# Worked Trials on an OsmC Family Protein: Substitutions in VH and VL

A helix lysine is the most distinctive residue of this site: in the starting antibody, a VH aspartate meets it with a salt bridge. The target is an OsmC family protein from Paenibacillaceae, and the binder is an antibody Fv, a VH paired with a VL. Both the structures and the outcomes below are computed, judged at the predicted interface, and none is measured.

Target: MAIKWLDRRYVVNHPDGSAWGTEASTAWTPIELMEASLGLCVAKSLNLAMAQDGIEADRFDVSVSSAKATSGAPRLANMELKVELPELFDPDYRDKLLQHASRICTIGNTLKKGSEIEYESA

Starting design: VH: QVQLVQSGAEVKKPGSSVKVSCKASGGTFTTYLDSWVRQAPGQGLEWMGGILLDLESANYAQKFQGRVTITADESTSTAYMELSSLRSEDTAVYYCARFVFQKKKGLVYYWGRGTLVTVSS VL: DIQMTQSPSTLSASVGDRVTITCRASEGSDSNYAWYQQKPGKAPKLLIYKDDIADSGVPSRFSGSRSGTEFTLTISSLQPDDFATYYCQQSLLFIITFGGGTKVEIK

Here is the predicted structure of the unmutated complex.
Amino acid sequence: MAIKWLDRRYVVNHPDGSAWGTEASTAWTPIELMEASLGLCVAKSLNLAMAQDGIEADRFDVSVSSAKATSGAPRLANMELKVELPELFDPDYRDKLLQHASRICTIGNTLKKGSEIEYESA
Amino acid sequence: QVQLVQSGAEVKKPGSSVKVSCKASGGTFTTYLDSWVRQAPGQGLEWMGGILLDLESANYAQKFQGRVTITADESTSTAYMELSSLRSEDTAVYYCARFVFQKKKGLVYYWGRGTLVTVSS
Amino acid sequence: DIQMTQSPSTLSASVGDRVTITCRASEGSDSNYAWYQQKPGKAPKLLIYKDDIADSGVPSRFSGSRSGTEFTLTISSLQPDDFATYYCQQSLLFIITFGGGTKVEIK
């Protein structure tokens, strides 16, 4: 799943080219929605980390892929983010932004720590 | 240009709760954080917590953890701070402060005028 | 939470004096530091942000500096309008800590 920050908006795209909020997006799988959620949270976290420094990017991209566990309970074993920041940002600043975004990203922290889930009948 | 209007002064009894509102008006701006700061009479500034509006994530100072809840309604540009289990030591002026993005400067505080909360038996 | 030690807590000075106020943070290599002025009955006013940058309209007699986790506010020649309480502030990842304040009083 891919998240594009452009024109001060977040656009969430499926690998098939469809975008969130279109008819096609009603067919996205739970795993694809989880990837999109993580990617969007990271994109928002990157913007917050930049805003703290007085910086606003014209565009950047976040790509998210995942891999299922091969044993034990059905789950995602790994999730990978690829972040394309403006080329004008020096490497040390890019690393700072990634570190800061990972620390404040609610979805990322939730996936790393896990959540209590309770099933209740209404 | 940006103005923060806080709810009026309140008198509360010990053990009760107070909810202070902070509404932004005047112009278009991007708010990233609503922050709450209090000042007891003759005392210094004390950060209570804030909410990152874009992530819907609140952080609280350790001293207030478990007693304070900060929320926001972006549709009305209003943030709320609720402090529970009030004590006489909670008598203070409560400021809201909004961090608004300014290019090159970063996040700049706009401060409300404060809300006096008096806790008396 | 980061601990901020601001000194002195009270400072008596005369018009024309050079005034230095110090804050020391327990940690904060990536933090931003700011200084605020507050007069009675009013909200704090930003003076210095990003360690050493004066806010718009702040008189040139106000300056900030930083060495590691220690940072200072200097008023080069104190004026009558400068008798107020001053607060240092650290921010990192939207977590805010204020110093205890320094009341600058007329001698």

Residues are numbered sequentially along each chain. The lysine is target Lys44, and its partner is VH Asp54. Around them, the site combines helix residues such as Leu48, Ala51, His100, Arg103 and Ile104 with a loop running through Gly54, Ile55 and Glu56. Each trial tests one or more substitutions on the parent, the best design so far. The first parent is the starting design.

## Trial 1: VL Asp30→Tyr

Problem. VL Asp30 sits in CDR-L1, where it only grazes target His100. Tyrosine replaces its small, negatively charged side chain with a large aromatic one. Should I expect VL Asp30→Tyr to leave binding to the target intact, or change it?

Solution. Change it, much for the worse, according to the prediction. The parent is kept. The model gives no reliable placement for the variant, so there are no new contacts to read. A likely reason is the lost negative charge, since Lys96 and Arg103 lie on the same part of the target.

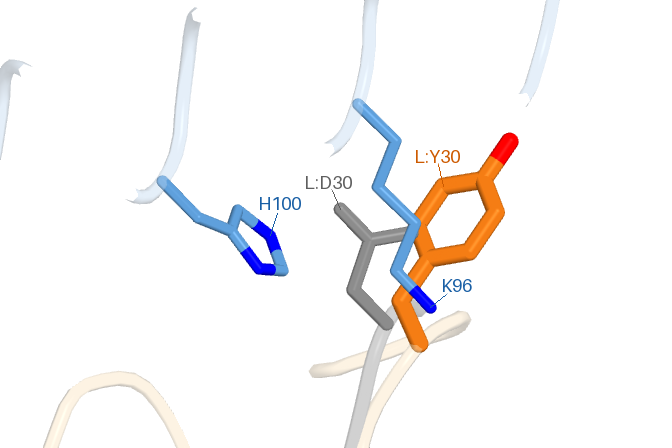
Close-up of VL Asp30→Tyr, the variant laid onto the earlier design's pose, with the old side chain gray, the new one orange, and target Lys96 and His100 blue. Dashes in these pictures mark polar contacts in a single prediction; the text goes by what most predictions agree on, which may be fewer bonds.

## Trial 2: VH Leu52→Gly

Problem. VH Leu52, in CDR-H2, rests against target Leu48. Glycine removes the whole side chain. With VH Leu52→Gly, is binding to the target tightened or loosened?

Solution. Loosened, by the look of the prediction, and the parent stays. The variant's pose is too uncertain to show what replaces the old contact. The probable cause is simple: glycine has no greasy side chain to offer Leu48.

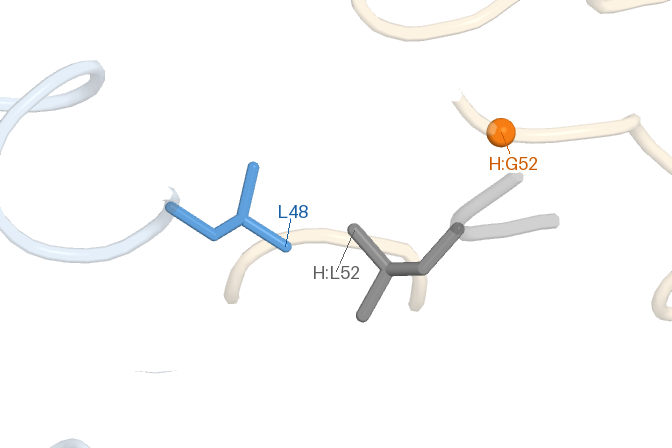
Close-up of VH Leu52→Gly beside target Leu48.

## Trial 3: VL Leu93→Thr

Problem. VL Leu93, in CDR-L3, does two jobs. Its backbone hydrogen-bonds to target Gln52, and its side chain lies against His100, Arg103 and Ile104. Threonine is smaller and more polar. Would swapping the parent for the VL Leu93→Thr variant improve our hit against the target?

Solution. No, it is predicted to be a lateral change, so the parent is kept. Thr93 still touches His100, Arg103 and Ile104, but the hydrogen bond to Gln52 is gone. Nearby, VL Phe94 gains contact with Ile104. The retained and added packing may offset the lost bond.

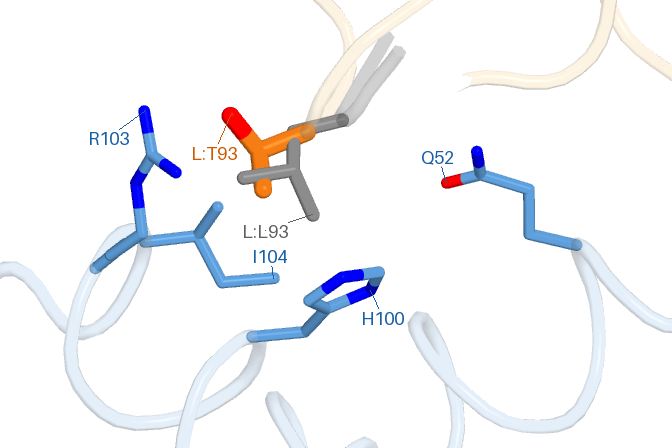
Close-up of VL Leu93→Thr with target Gln52, His100, Arg103 and Ile104.

## Trial 4: VH Lys104→Gly

Problem. VH Lys104, in CDR-H3, meets target Gly54 through a hydrogen bond between the two backbones. Glycine strips away the long, charged side chain. What is VH Lys104→Gly likely to do to binding?

Solution. Likely nothing, the prediction says, and the parent remains. Gly104 makes the same backbone-to-backbone bond to Gly54. That fits the chemistry, because the bond never depended on the lysine side chain.

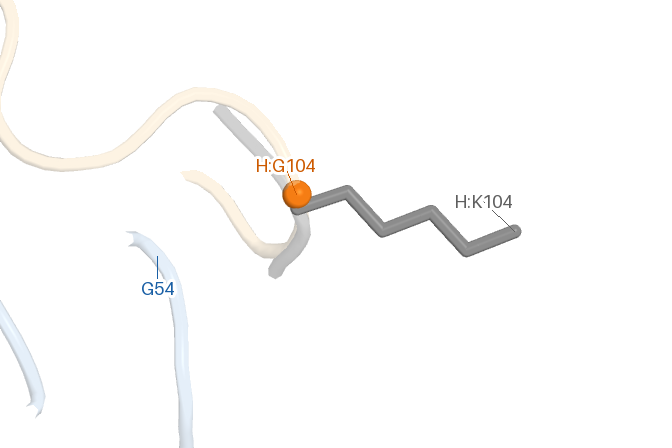
Close-up of VH Lys104→Gly beside target Gly54.

## Trial 5: VH Tyr32→Phe

Problem. VH Tyr32, in CDR-H1, lies against target Leu48 and Ala51. Phenylalanine keeps the ring and drops only the hydroxyl. Should I expect VH Tyr32→Phe to leave binding to the target intact, or change it?

Solution. Leave it intact, as predicted, with the parent unchanged. Even so, Phe32 holds no steady contact with the target in the model. Elsewhere, the backbone of VL Phe94 gains a hydrogen bond to Gln52, which may compensate. The contacts alone don't settle the matter.

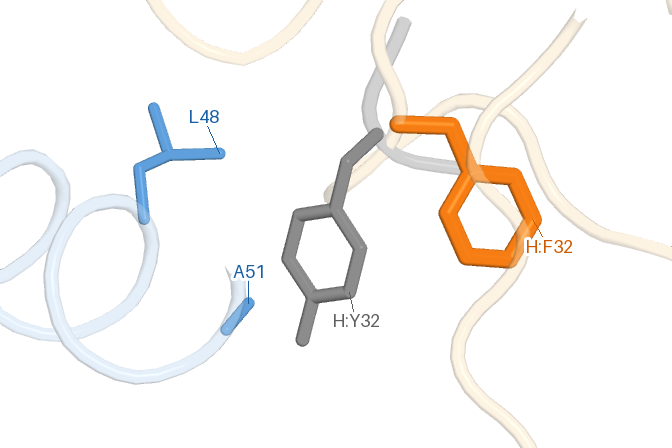
Close-up of VH Tyr32→Phe with target Leu48 and Ala51.

## Trial 6: VL Leu93→Ser

Problem. This trial returns to VL Leu93, with its backbone bond to target Gln52 and its packing against His100, Arg103 and Ile104. Serine is smaller still than threonine, and polar. With VL Leu93→Ser, is binding to the target tightened or loosened?

Solution. Seemingly neither, in the prediction, so the parent stays. Ser93 gives up the old contacts and hydrogen-bonds to Arg103. VL Asp30 now forms a salt bridge with Arg103, and VL Phe94 reaches Ile104, while VH Leu52 loses Leu48. Polar gains plausibly balance greasy losses.

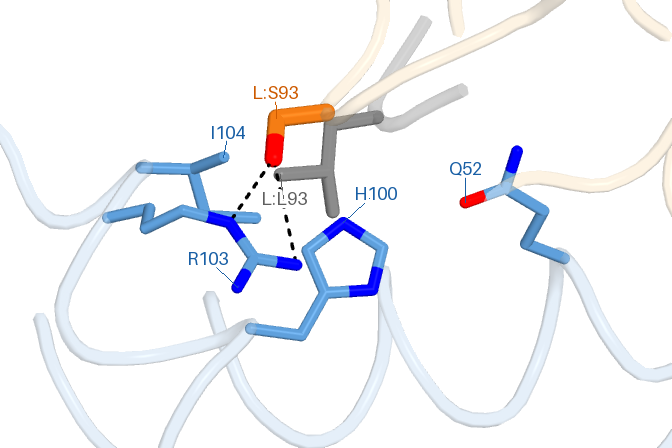
Close-up of VL Leu93→Ser with target Gln52, His100, Arg103 and Ile104.

## Trial 7: VH Thr30→Ile + VL Asp30→Tyr

Problem. VH Thr30, in CDR-H1, hydrogen-bonds to target Arg8, and isoleucine puts a purely greasy side chain there. VL Asp30, which grazes His100, becomes tyrosine at the same time. Would swapping the parent for the VH Thr30→Ile + VL Asp30→Tyr variant improve our hit against the target?

Solution. No, it is a large predicted setback, and the parent is kept. Neither new residue has a trustworthy position. The VL substitution alone was already predicted to be this harmful in trial 1, so it may account for the result. Isoleucine's side chain cannot hydrogen-bond to Arg8, but its own effect stays unknown.

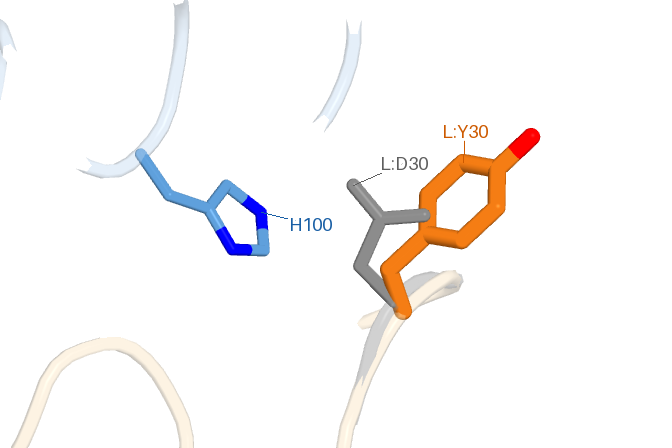
Close-up of VL Asp30→Tyr from this pair, laid onto the earlier design's pose, with target His100.

## Trial 8: VH Phe101→Leu + VL Asp30→Tyr

Problem. VH Phe101, in CDR-H3, spreads over target Ala51, Gly54, Ile55 and Glu56. Leucine is greasy too, but smaller and not aromatic. VL Asp30, close to His100, again becomes tyrosine. What is VH Phe101→Leu + VL Asp30→Tyr likely to do to binding?

Solution. Likely diminish it, and by a wide margin, on the computed ranking. The parent stays. The model cannot place the variant with confidence. The VL change again suffices as an explanation, since losing Asp30's charge was predicted to be costly by itself. This trial says little about leucine at VH 101.

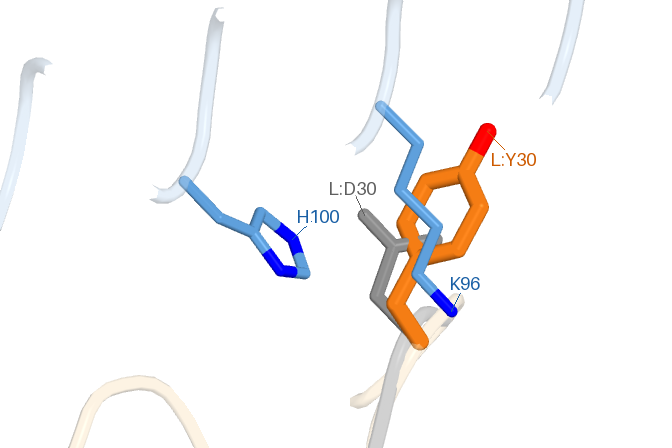
Close-up of VL Asp30→Tyr from this pair, laid onto the earlier design's pose, with target Lys96 and His100.

## Trial 9: VL Asp30→Pro

Problem. VL Asp30, in CDR-L1 and only grazing target His100, now becomes proline, which is uncharged, compact and rigid. Should I expect VL Asp30→Pro to leave binding to the target intact, or change it?

Solution. Change it, much for the worse, in the prediction, so the parent remains. Once more, no dependable pose emerges. Proline and tyrosine differ greatly in size and shape, but both lack the aspartate's charge, which makes that loss the likelier common cause.

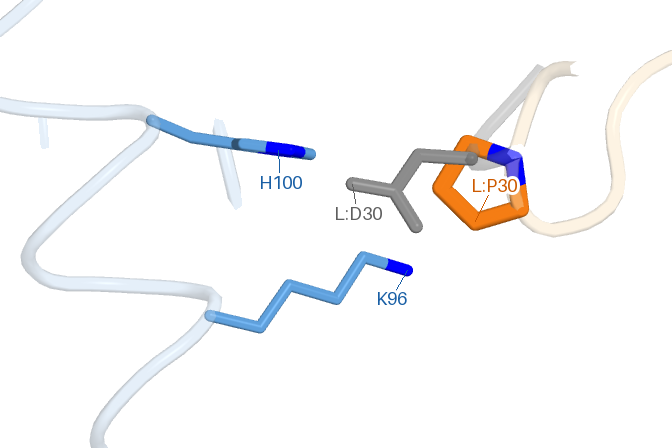
Close-up of VL Asp30→Pro, laid onto the earlier design's pose, with target Lys96 and His100.

## Trial 10: VL Asp30→Tyr + VL Leu92→Asn

Problem. VL Asp30 grazes target His100, and VL Leu92, in CDR-L3, grazes Gln52. Tyrosine replaces the first, and asparagine, polar and uncharged, replaces the second. With VL Asp30→Tyr + VL Leu92→Asn, is binding to the target tightened or loosened?

Solution. Loosened, by the look of the prediction, and the parent is kept. This time the contacts are visible. Tyr30 lies against Lys96, Gln99, His100 and Arg103 and hydrogen-bonds to Gln99, while Asn92 only skims Ile104. VL Leu93 leaves Arg103 and Ile104 for Leu48 and Gln52, and VL Phe94 loses Leu48. The new tyrosine contacts apparently don't repay the lost charge and the disturbed CDR-L3, though the two substitutions cannot be separated here.

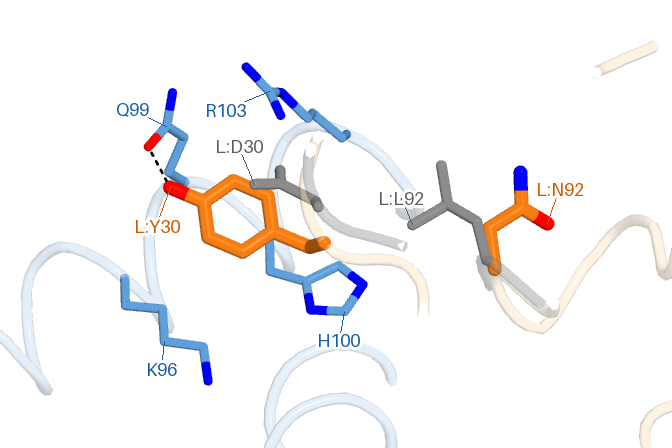
Close-up of VL Asp30→Tyr + VL Leu92→Asn, the old binder laid onto the new pose, with target Lys96, Gln99, His100 and Arg103.

## Trial 11: VH Ser57→Pro

Problem. VH Ser57, in CDR-H2, makes only slight contact with target Thr106. Proline swaps a small polar side chain for a rigid ring. Would swapping the parent for the VH Ser57→Pro variant improve our hit against the target?

Solution. No, a setback is predicted, and the parent stays. The variant's placement is unreliable, and so slight an old contact doesn't explain the result. Proline's rigidity may disturb the loop, but that is only a guess.

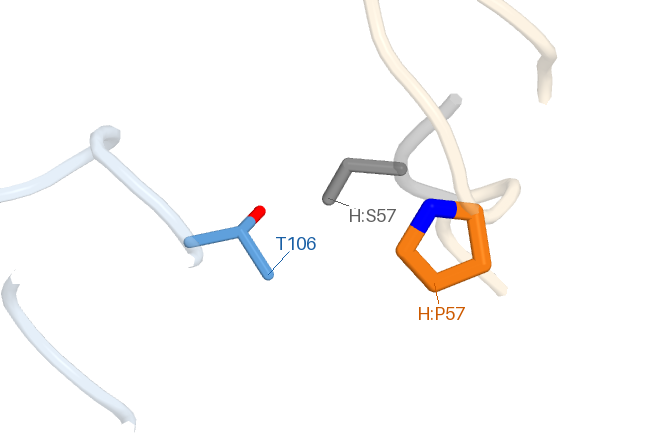
Close-up of VH Ser57→Pro beside target Thr106.

## Trial 12: VH Leu55→Tyr

Problem. VH Leu55, in CDR-H2, nestles against target Lys44, Leu48 and Ile104. Tyrosine is larger and carries a hydroxyl. What is VH Leu55→Tyr likely to do to binding?

Solution. Likely diminish it, according to the prediction, so the parent remains. Yet Tyr55 gains contacts: it hydrogen-bonds to Ser45 and to the backbones of Cys41 and Ser45, and it touches Cys41, Lys44 and Leu48. What it loses is Ile104. A compact greasy side chain probably suits this spot better than a bulky, partly polar one.

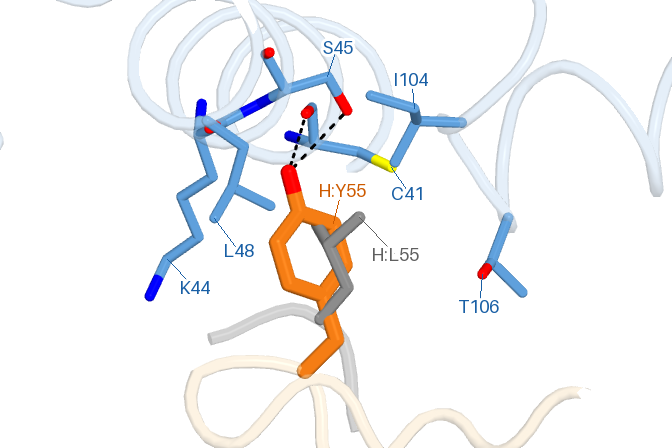
Close-up of VH Leu55→Tyr with target Cys41, Lys44, Ser45, Leu48, Ile104 and Thr106.

## Trial 13: VL Leu92→Tyr

Problem. VL Leu92, in CDR-L3, does little more than brush target Gln52. Tyrosine brings an aromatic ring and a hydroxyl. Should I expect VL Leu92→Tyr to leave binding to the target intact, or change it?

Solution. Change it, for the better, by prediction. This variant becomes the new parent, so Tyr92 is carried forward. It hydrogen-bonds to Arg103, and VL Asn32 gains a hydrogen bond to the backbone of Gln52. Leucine's side chain could not hydrogen-bond to the arginine, which probably explains much of the gain.

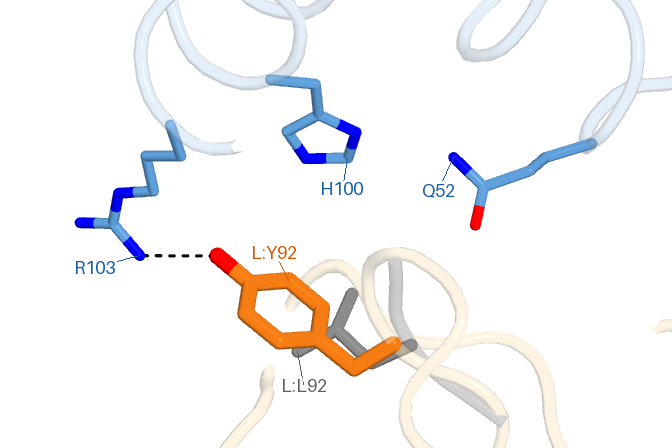
Close-up of VL Leu92→Tyr with target Gln52, His100 and Arg103.

## Trial 14: VH Lys105→Leu + VL Asn32→Tyr

Problem. In the new parent, VH Lys105, in CDR-H3, just reaches target Gly54, and VL Asn32, in CDR-L1, hydrogen-bonds to the backbone of Gln52. Leucine replaces the lysine and tyrosine the asparagine. With VH Lys105→Leu + VL Asn32→Tyr, is binding to the target tightened or loosened?

Solution. Tightened, by the look of the prediction, and both substitutions pass into the new parent. Leu105 has no steady contact. Tyr32 lies against Gln52 and Asp53 and hydrogen-bonds to Asp53 and Lys96. The visible gains are therefore the tyrosine's, which can pair ring contact with hydrogen bonding, but no trial separates the two changes.

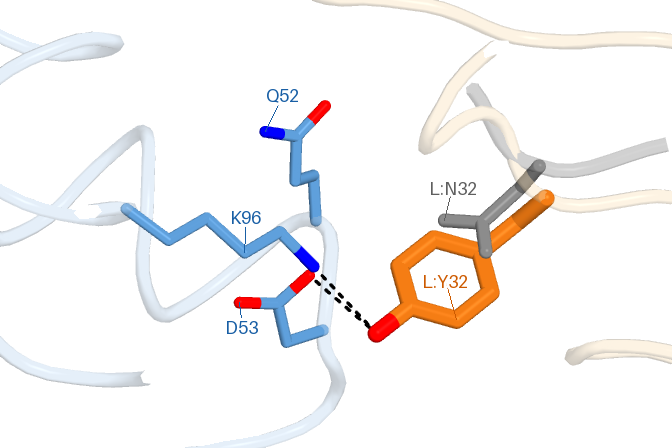
Close-up of VL Asn32→Tyr with target Gln52, Asp53 and Lys96.

## Trial 15: VH Phe101→Ser

Problem. In the current parent, VH Phe101, in CDR-H3, leans on target Arg8 and Glu56, two charged residues. Serine is small and polar. Would swapping the parent for the VH Phe101→Ser variant improve our hit against the target?

Solution. Yes, an improvement is predicted, and Ser101 joins the parent. It hydrogen-bonds to both Arg8 and Glu56, although VH Tyr32 loses its own hydrogen bond to Glu56. A small polar side chain likely suits this charged pair better than a greasy ring.

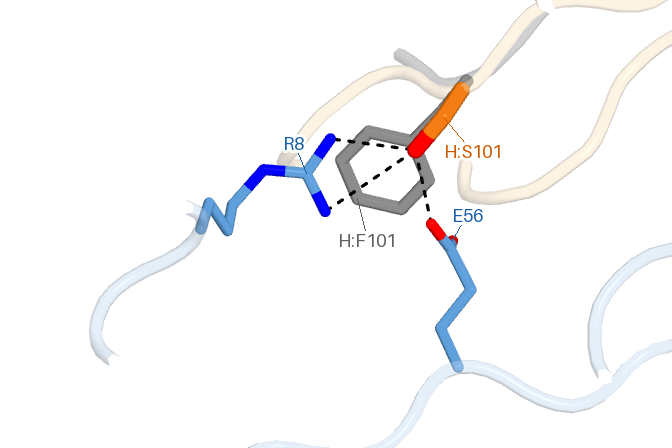
Close-up of VH Phe101→Ser with target Arg8 and Glu56.

## The design that results

The overall best is the variant from trial 15, predicted to be far better than the starting design. It carries VL Leu92→Tyr, VH Lys105→Leu, VL Asn32→Tyr and VH Phe101→Ser.

Final design: VH: QVQLVQSGAEVKKPGSSVKVSCKASGGTFTTYLDSWVRQAPGQGLEWMGGILLDLESANYAQKFQGRVTITADESTSTAYMELSSLRSEDTAVYYCARFVSQKKLGLVYYWGRGTLVTVSS VL: DIQMTQSPSTLSASVGDRVTITCRASEGSDSYYAWYQQKPGKAPKLLIYKDDIADSGVPSRFSGSRSGTEFTLTISSLQPDDFATYYCQQSYLFIITFGGGTKVEIK

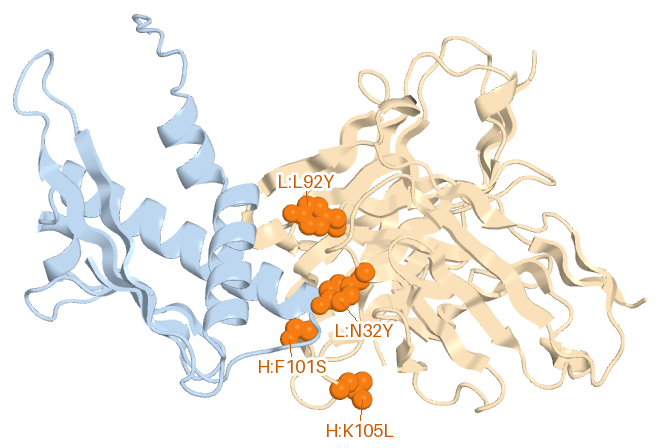
The whole final complex, target pale blue and binder pale orange, with the side chains that differ from the start as orange spheres.

## What this target wants from a binder

The predictions favor a greasy core from VH. Leu52 and Leu55 cover target Leu48, with Leu55 also reaching Ile104, and trimming the first or enlarging the second was predicted to hurt. VH Phe99 and Leu107 rest on Ala51, and VH Asp54 keeps its salt bridge to Lys44, though none of these three was tested.

On the VL side, the predictions favor side chains that can hydrogen-bond to the target's polar and charged residues: a tyrosine at 92 for Arg103 and, less certainly because it came with another change, a tyrosine at 32 for Asp53 and Lys96. Keep the aspartate at VL 30, since every variant without it was predicted to be worse. VL 93 is more forgiving: threonine and serine both came out level with leucine.

At VH 101, facing Arg8 and Glu56, a small polar residue is favored over phenylalanine. VH 104 tolerates glycine, as its bond to Gly54 runs through the backbone. Avoid proline at VH 57, and don't judge a substitution by its number of contacts: tyrosine at VH 55 gained several and was still predicted to bind less well.